Student: A leucine on one strand of the target, a bacterial DUF3303 domain-containing protein, lies among the loops of a nanobody. These are the two chains.

Target: MYFMNICTWSPEDEKEVEKRRANWKWPKGVNVICEFIDLQGCRAINVIEADASGLIASRKSWIDVMLFETFPVHPFGASKDLLKK

Starting nanobody: QVQLVESGGALVQPGGSLRLSCAASGFTPNIHMMRWYRQAPGKEREWVAAIVLREDLTTYEDSVKGRFTISRDDARNTVYLQMNSLKPEDTAVYYCAALEIITSPITGRPYLKNHWGQGTQVTVSS

Co-folded model of the target and the binder:
């Protein structure tokens, strides 16, 4: 199943987020489709393919610095090739 | 407006204990987490502990793990820092901070805003 994650942090946490991201790796079993950073700052956006345990594991290291908005999504239009595997 | 008032700072002997309080008053909006920081003379402010309120999840800086405990009392809108086995290097002004979720009425996007208390002095004298 595909999930969109919108991750928000405070400006005062920017250095901590940068440091932690540099040393962090996605959990096994999580397929990262795309990652983006908000150029206005303090936000990251990603789409992952995972089950519930992979989704929970991907958040675990971040829950003390980030606010998450997460919802299911499905490949559409230009992304429908993801369904052909 | 959210206002944070710390209390409980004191002079204490090495090995002693203190409990700090951080009371939220005024508007008590949607707070995502509460944190404690400290700043020793001539040093940068450093993070000490946090509690993510909805998950009741606590995290600690390595040097205080096992000695300090963050907790909350929702009925009083108050967060505590229980500090045990105090050392001279724990001497600092301790600050409470709250991370509020603000939803833009124009865009609907959430933002996180920090609110700070004025601090309470903890002195561990040798």

How do they meet?

Tutor: That leucine is target L67, and binder H32 in CDR1 and I101, P110 and L112 in CDR3 gather around it. Binder R35 forms a salt bridge with target D13, while CDR2 rests against target I63 and D64. Numbering is sequential along each chain. All structures and binding outcomes here are predictions, with no measured affinities behind them.

Student: The first round mutates the binder's CDR3 with S104→G. What happens?

Tutor: Predicted binding is essentially unchanged. Neither serine nor glycine keeps a lasting contact with the target. A salt bridge appears between binder E55 and target R59 without evident benefit, and the starting design remains the parent sequence.

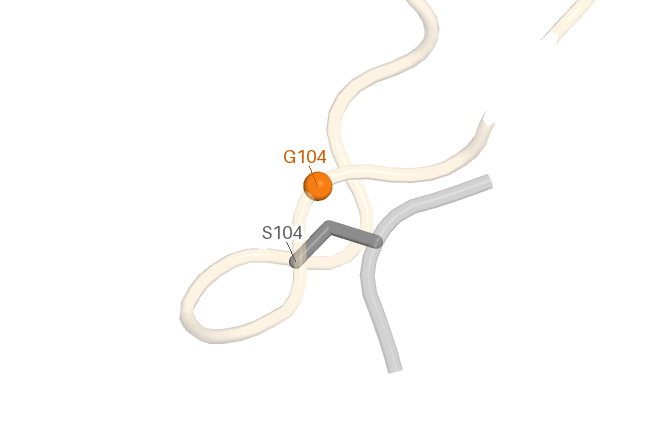
S104→G, with no target residue near enough to draw; close-ups show the old side chain in gray, the new one in orange and target residues in blue. The close-ups each come from a single predicted structure, whose polar contacts are dashed; the text goes by what most predictions agree on, which may be fewer bonds.

Student: What about L112→N together with N114→K, both in CDR3?

Tutor: The pair is predicted to bind far more weakly. In the parent sequence, L112 lies against target W9, S10 and L67, and N114 hydrogen-bonds to target S10 and E12. The variant cannot be placed reliably on the target. Losing a hydrophobic side chain is a plausible cause, but this round cannot separate the mutations.

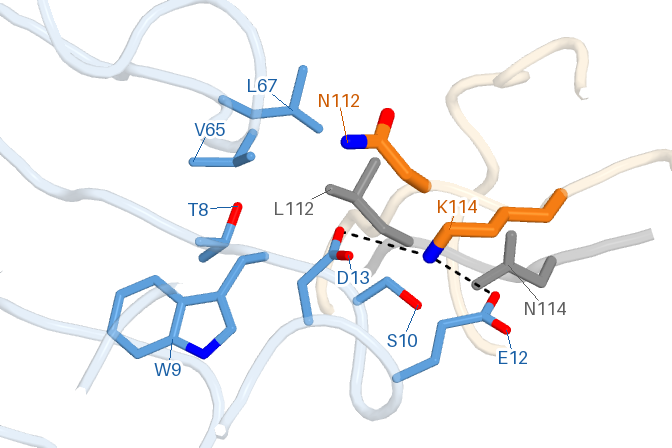
L112→N and N114→K, with target W9, S10, E12, D13 and L67.

Student: And L112→T alone?

Tutor: Predicted binding is reduced, again with no dependable binding geometry. Threonine is shorter and more polar than leucine, so it probably covers the hydrophobic surface of target W9 and L67 less well.

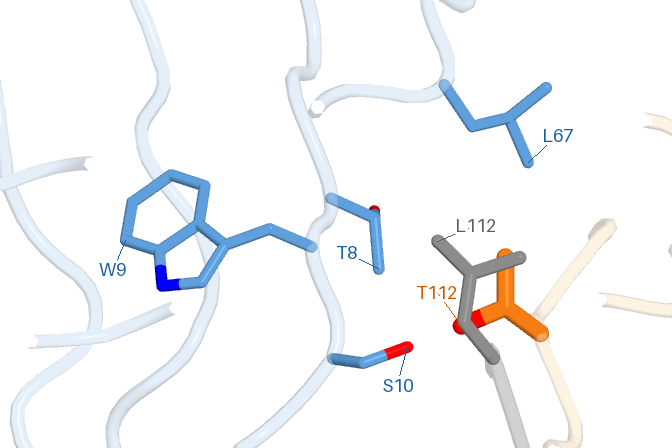
L112→T beside target T8, W9, S10 and L67.

Student: How do M33→I and R35→K fare together in CDR1?

Tutor: This variant is predicted to bind more tightly. Isoleucine keeps methionine's contacts with target D64 and V65. Lysine preserves the salt bridge to target D13 and adds a hydrogen bond to the backbone of D64. Binder W47 and A50 now also touch D64, and V52 meets target I63 as E55 leaves it. The binder may sit more snugly on this loop, though neither mutation can take sole credit. Both enter the parent sequence.

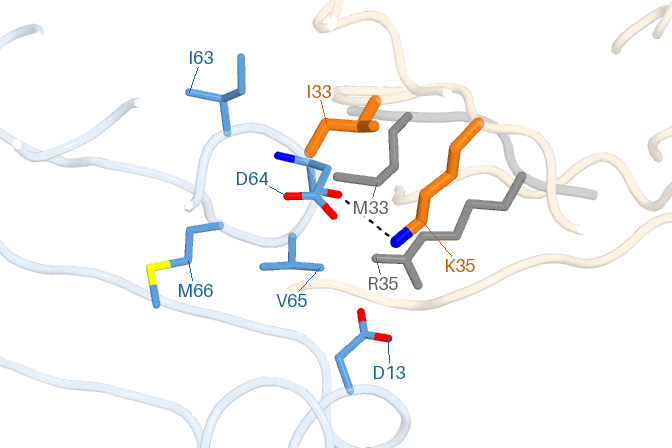
M33→I and R35→K, with target D13, I63, D64, V65 and M66.

Student: Back in CDR3, what does L112→V do?

Tutor: It is predicted to bind worse, and its placement is uncertain. Valine is hydrophobic but shorter, which suggests that leucine's reach toward target W9 and L67 matters as well as its oily character.

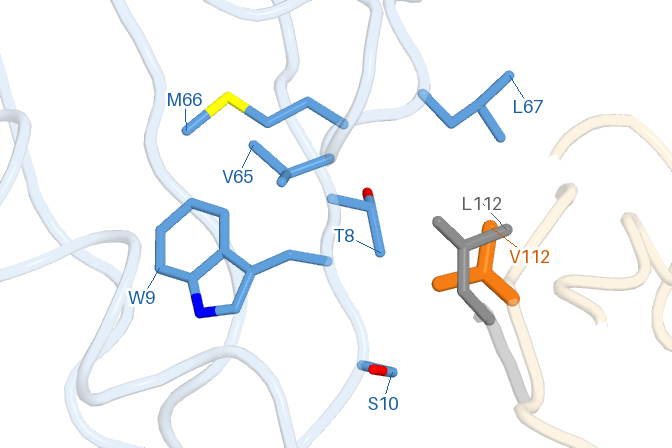
L112→V near target W9, S10, V65 and L67.

Student: What comes of V52→I in CDR2?

Tutor: Predicted binding is reduced. Both side chains touch target I63, and binder N114 even gains a hydrogen bond to target D13, so the contacts do not explain the loss. Valine stays.

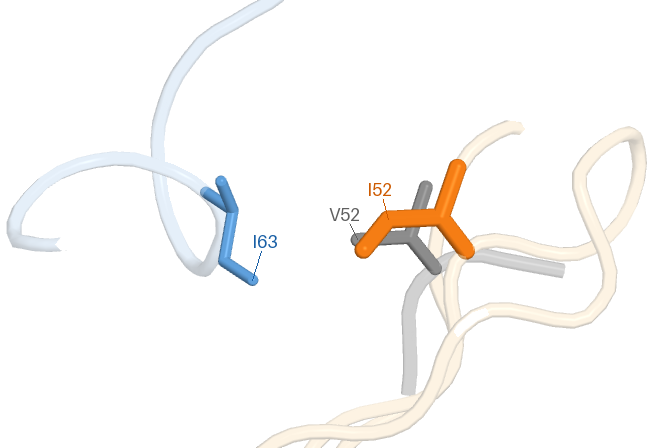
V52→I next to target I63.

Student: And L99→F in CDR3?

Tutor: That variant is predicted to bind more weakly. L99 rests on target V65 in the parent sequence, whereas phenylalanine yields no trustworthy model of the complex. Its rigid ring may be too bulky for the space.

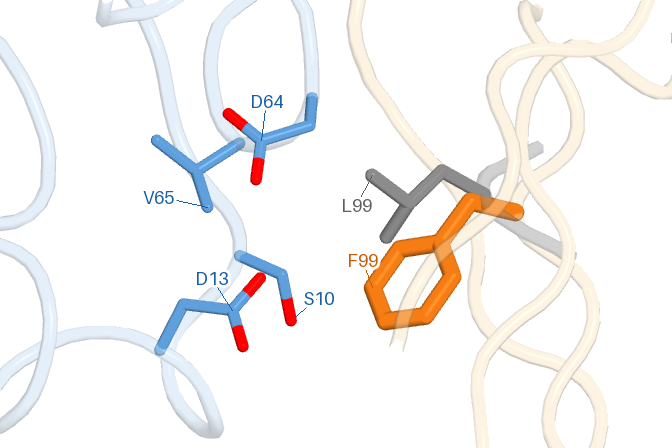
L99→F with target S10, D13, D64 and V65.

Student: Further along that loop, what about I101→E?

Tutor: Predicted binding is greatly reduced. Isoleucine makes a hydrophobic contact with target L67, and with glutamate no convincing arrangement emerges. A likely reason is the cost of taking a charged group out of water and setting it against a leucine, which offers no polar partner.

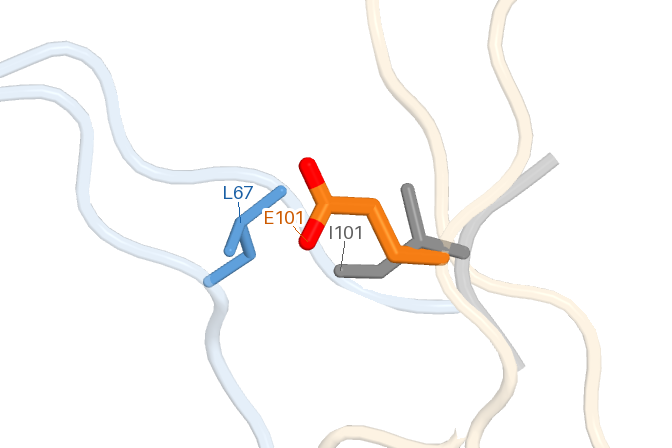
I101→E beside target L67.

Student: The next round combines K35→R and N114→K. What is the result?

Tutor: Predicted binding is about the same. Arginine keeps the hydrogen bond to the target D64 backbone and touches V65, but its salt bridge goes to target E16, near the like charge of R20. Binder K114 takes over the bridge to target D13 and still touches E12, without asparagine's hydrogen bond to S10. Elsewhere, binder T59 gains a hydrogen bond while H32, W47 and L99 lose contacts. Gains and losses seem to cancel, and the parent sequence stands.

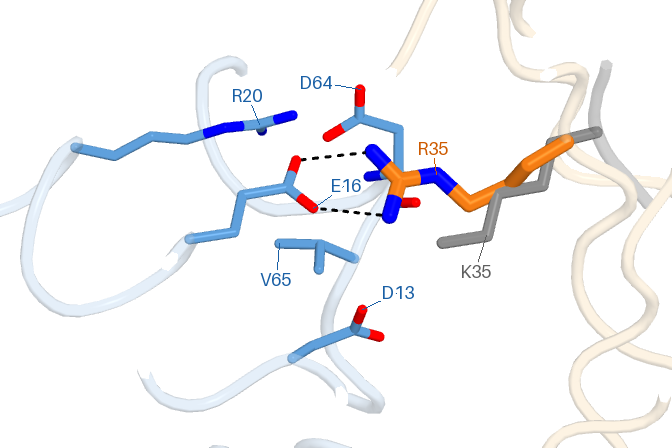
K35→R among target D13, E16, R20, D64 and V65.

Student: What about K35→N with L112→Y?

Tutor: Together they are predicted to bind far worse, with no reliable placement. Asparagine lacks the charge that pairs with target D13, and tyrosine may crowd the space leucine fills beside target W9 and L67. Either or both could be responsible.

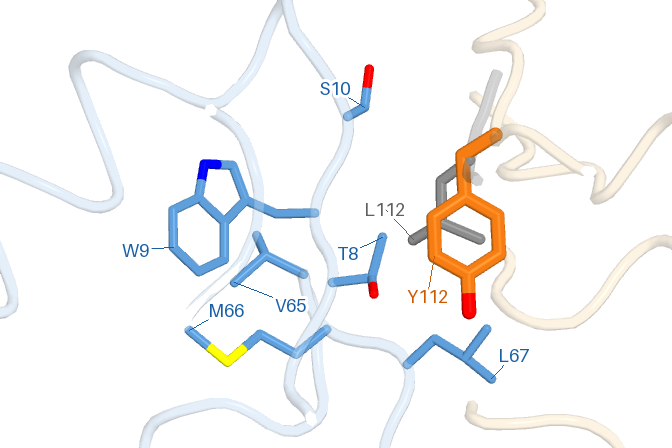
L112→Y, with the variant overlaid on the earlier design's pose, near target W9, S10 and L67.

Student: And K35→A by itself?

Tutor: It is predicted to bind more weakly. Alanine makes no persistent contact, so lysine's links to target D13 and the D64 backbone disappear. Binder H32 also lets go of target M66 and L67. New contacts, including a hydrogen bond from binder Y37 to target D13, apparently fail to compensate.

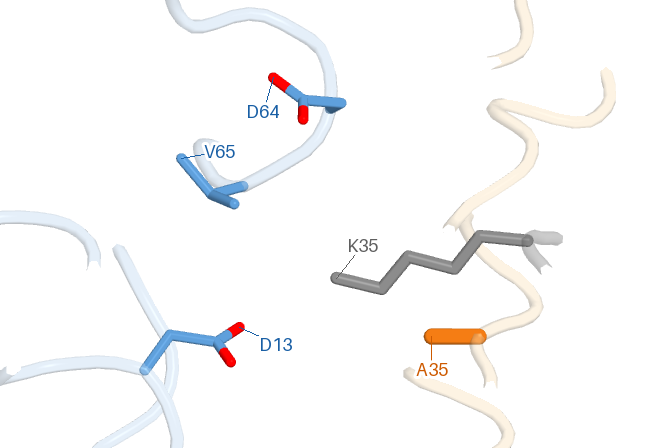
K35→A with target D13, D64 and V65.

Student: How does H32→V with K35→Y compare?

Tutor: Predicted binding is sharply reduced, and the geometry is uncertain. H32 hydrogen-bonds to the backbone of target M66 and leans on L67. Valine's side chain cannot form such a bond, and tyrosine cannot replace lysine's salt bridge to target D13. How much each mutation costs is unresolved.

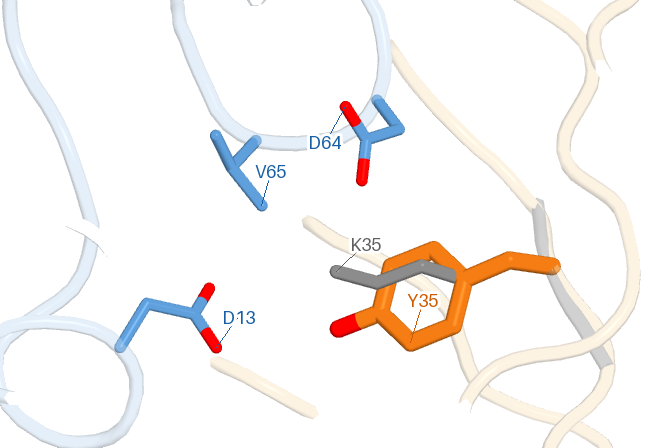
K35→Y, with the variant overlaid on the earlier design's pose, near target D13, D64 and V65.

Student: What does I33→L do in CDR1?

Tutor: Predicted binding is improved, and leucine joins the parent sequence. It keeps the contact with target D64 but gives up V65. Meanwhile binder L112 reaches target T8, and binder V52 leaves target I63. Leucine branches further from the backbone, which might ease the fit, but the contacts give no clear explanation.

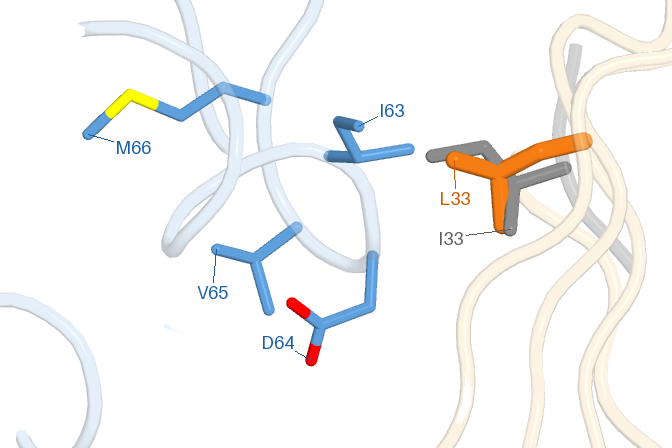
I33→L beside target I63, D64, V65 and M66.

Student: And N114→H in CDR3?

Tutor: This one is predicted to bind worse. Histidine retains the hydrogen bond to target S10 and the contact with E12. However, binder H32 loses its bond to the target M66 backbone, and binder W47 and A50 leave target D64. The larger ring may shift the binder, costing more than it gains from new links between binder Y37 and target D13, and binder E44 and target K15.

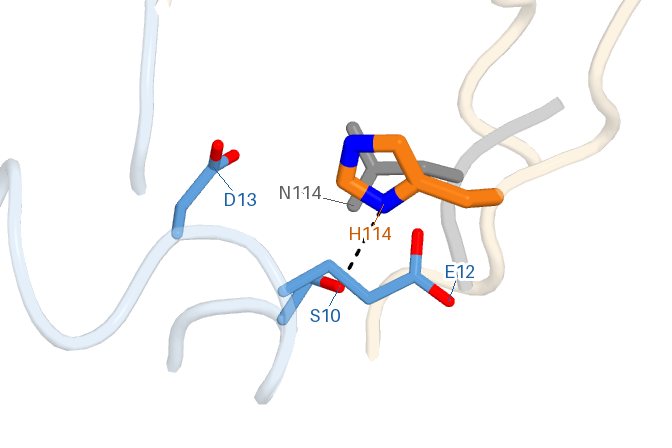
N114→H with target S10, E12 and D13.

Student: What about P110→K, also in CDR3?

Tutor: It is predicted to bind more tightly and becomes the parent sequence. Like proline, lysine touches target L67, but it also extends to target E69. Its long hydrocarbon stem probably suits the leucine, and its positive tip may favor the acidic neighbor, although no salt bridge is seen.

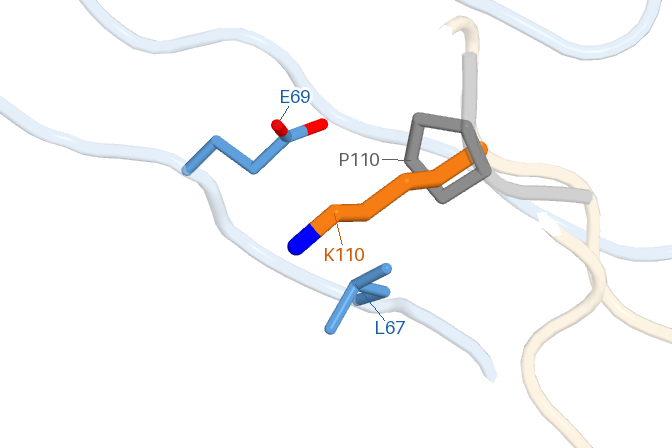
P110→K beside target L67 and E69.

Student: And I101→V?

Tutor: Predicted binding holds roughly level, so isoleucine stays. Valine still touches target L67, suggesting that a slightly smaller side chain suffices here if it remains hydrophobic.

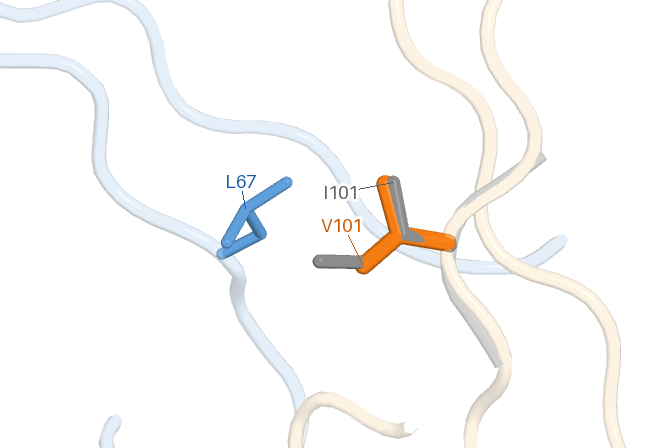
I101→V next to target L67.

Student: Which design comes out best overall?

Tutor: The one carrying M33→L, R35→K and P110→K relative to the start. It is predicted to bind far better than the starting nanobody, and its interface is modelled with confidence.

Final nanobody: QVQLVESGGALVQPGGSLRLSCAASGFTPNIHLMKWYRQAPGKEREWVAAIVLREDLTTYEDSVKGRFTISRDDARNTVYLQMNSLKPEDTAVYYCAALEIITSPITGRKYLKNHWGQGTQVTVSS

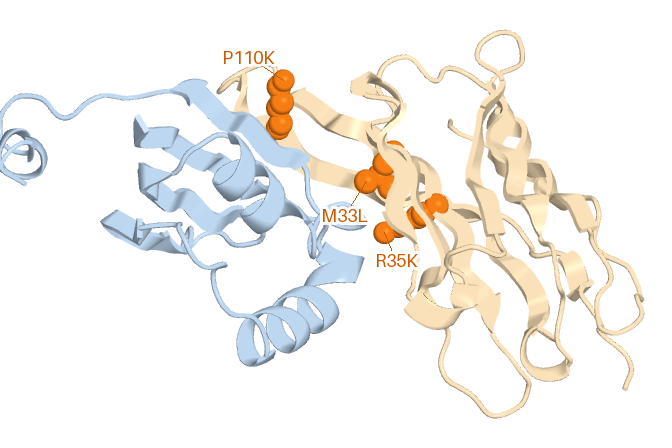
The whole final complex, with the target in pale blue, the binder in pale orange and side chains that differ from the start as orange spheres.

Student: So what does this target want from a binder?

Tutor: The predictions favor hydrophobic cover for target L67: leucine at binder position 112, isoleucine or valine at 101, and lysine at 110 reaching on to target E69. Along the target loop from I63 to M66, they favor leucine at binder positions 33 and 99 and valine at 52. They also favor a positive partner for target D13, supplied by binder K35. Around these, the best model keeps hydrogen bonds from binder H32, N114 and W116, and a salt bridge from binder R109 to target D38, though the roles of R109 and W116 are untested.

The predictions argue against shorter side chains at binder position 112, a negative charge at 101 and removing the charge at 35. They also disfavor extra bulk in the form of isoleucine at 52, phenylalanine at 99 or histidine at 114.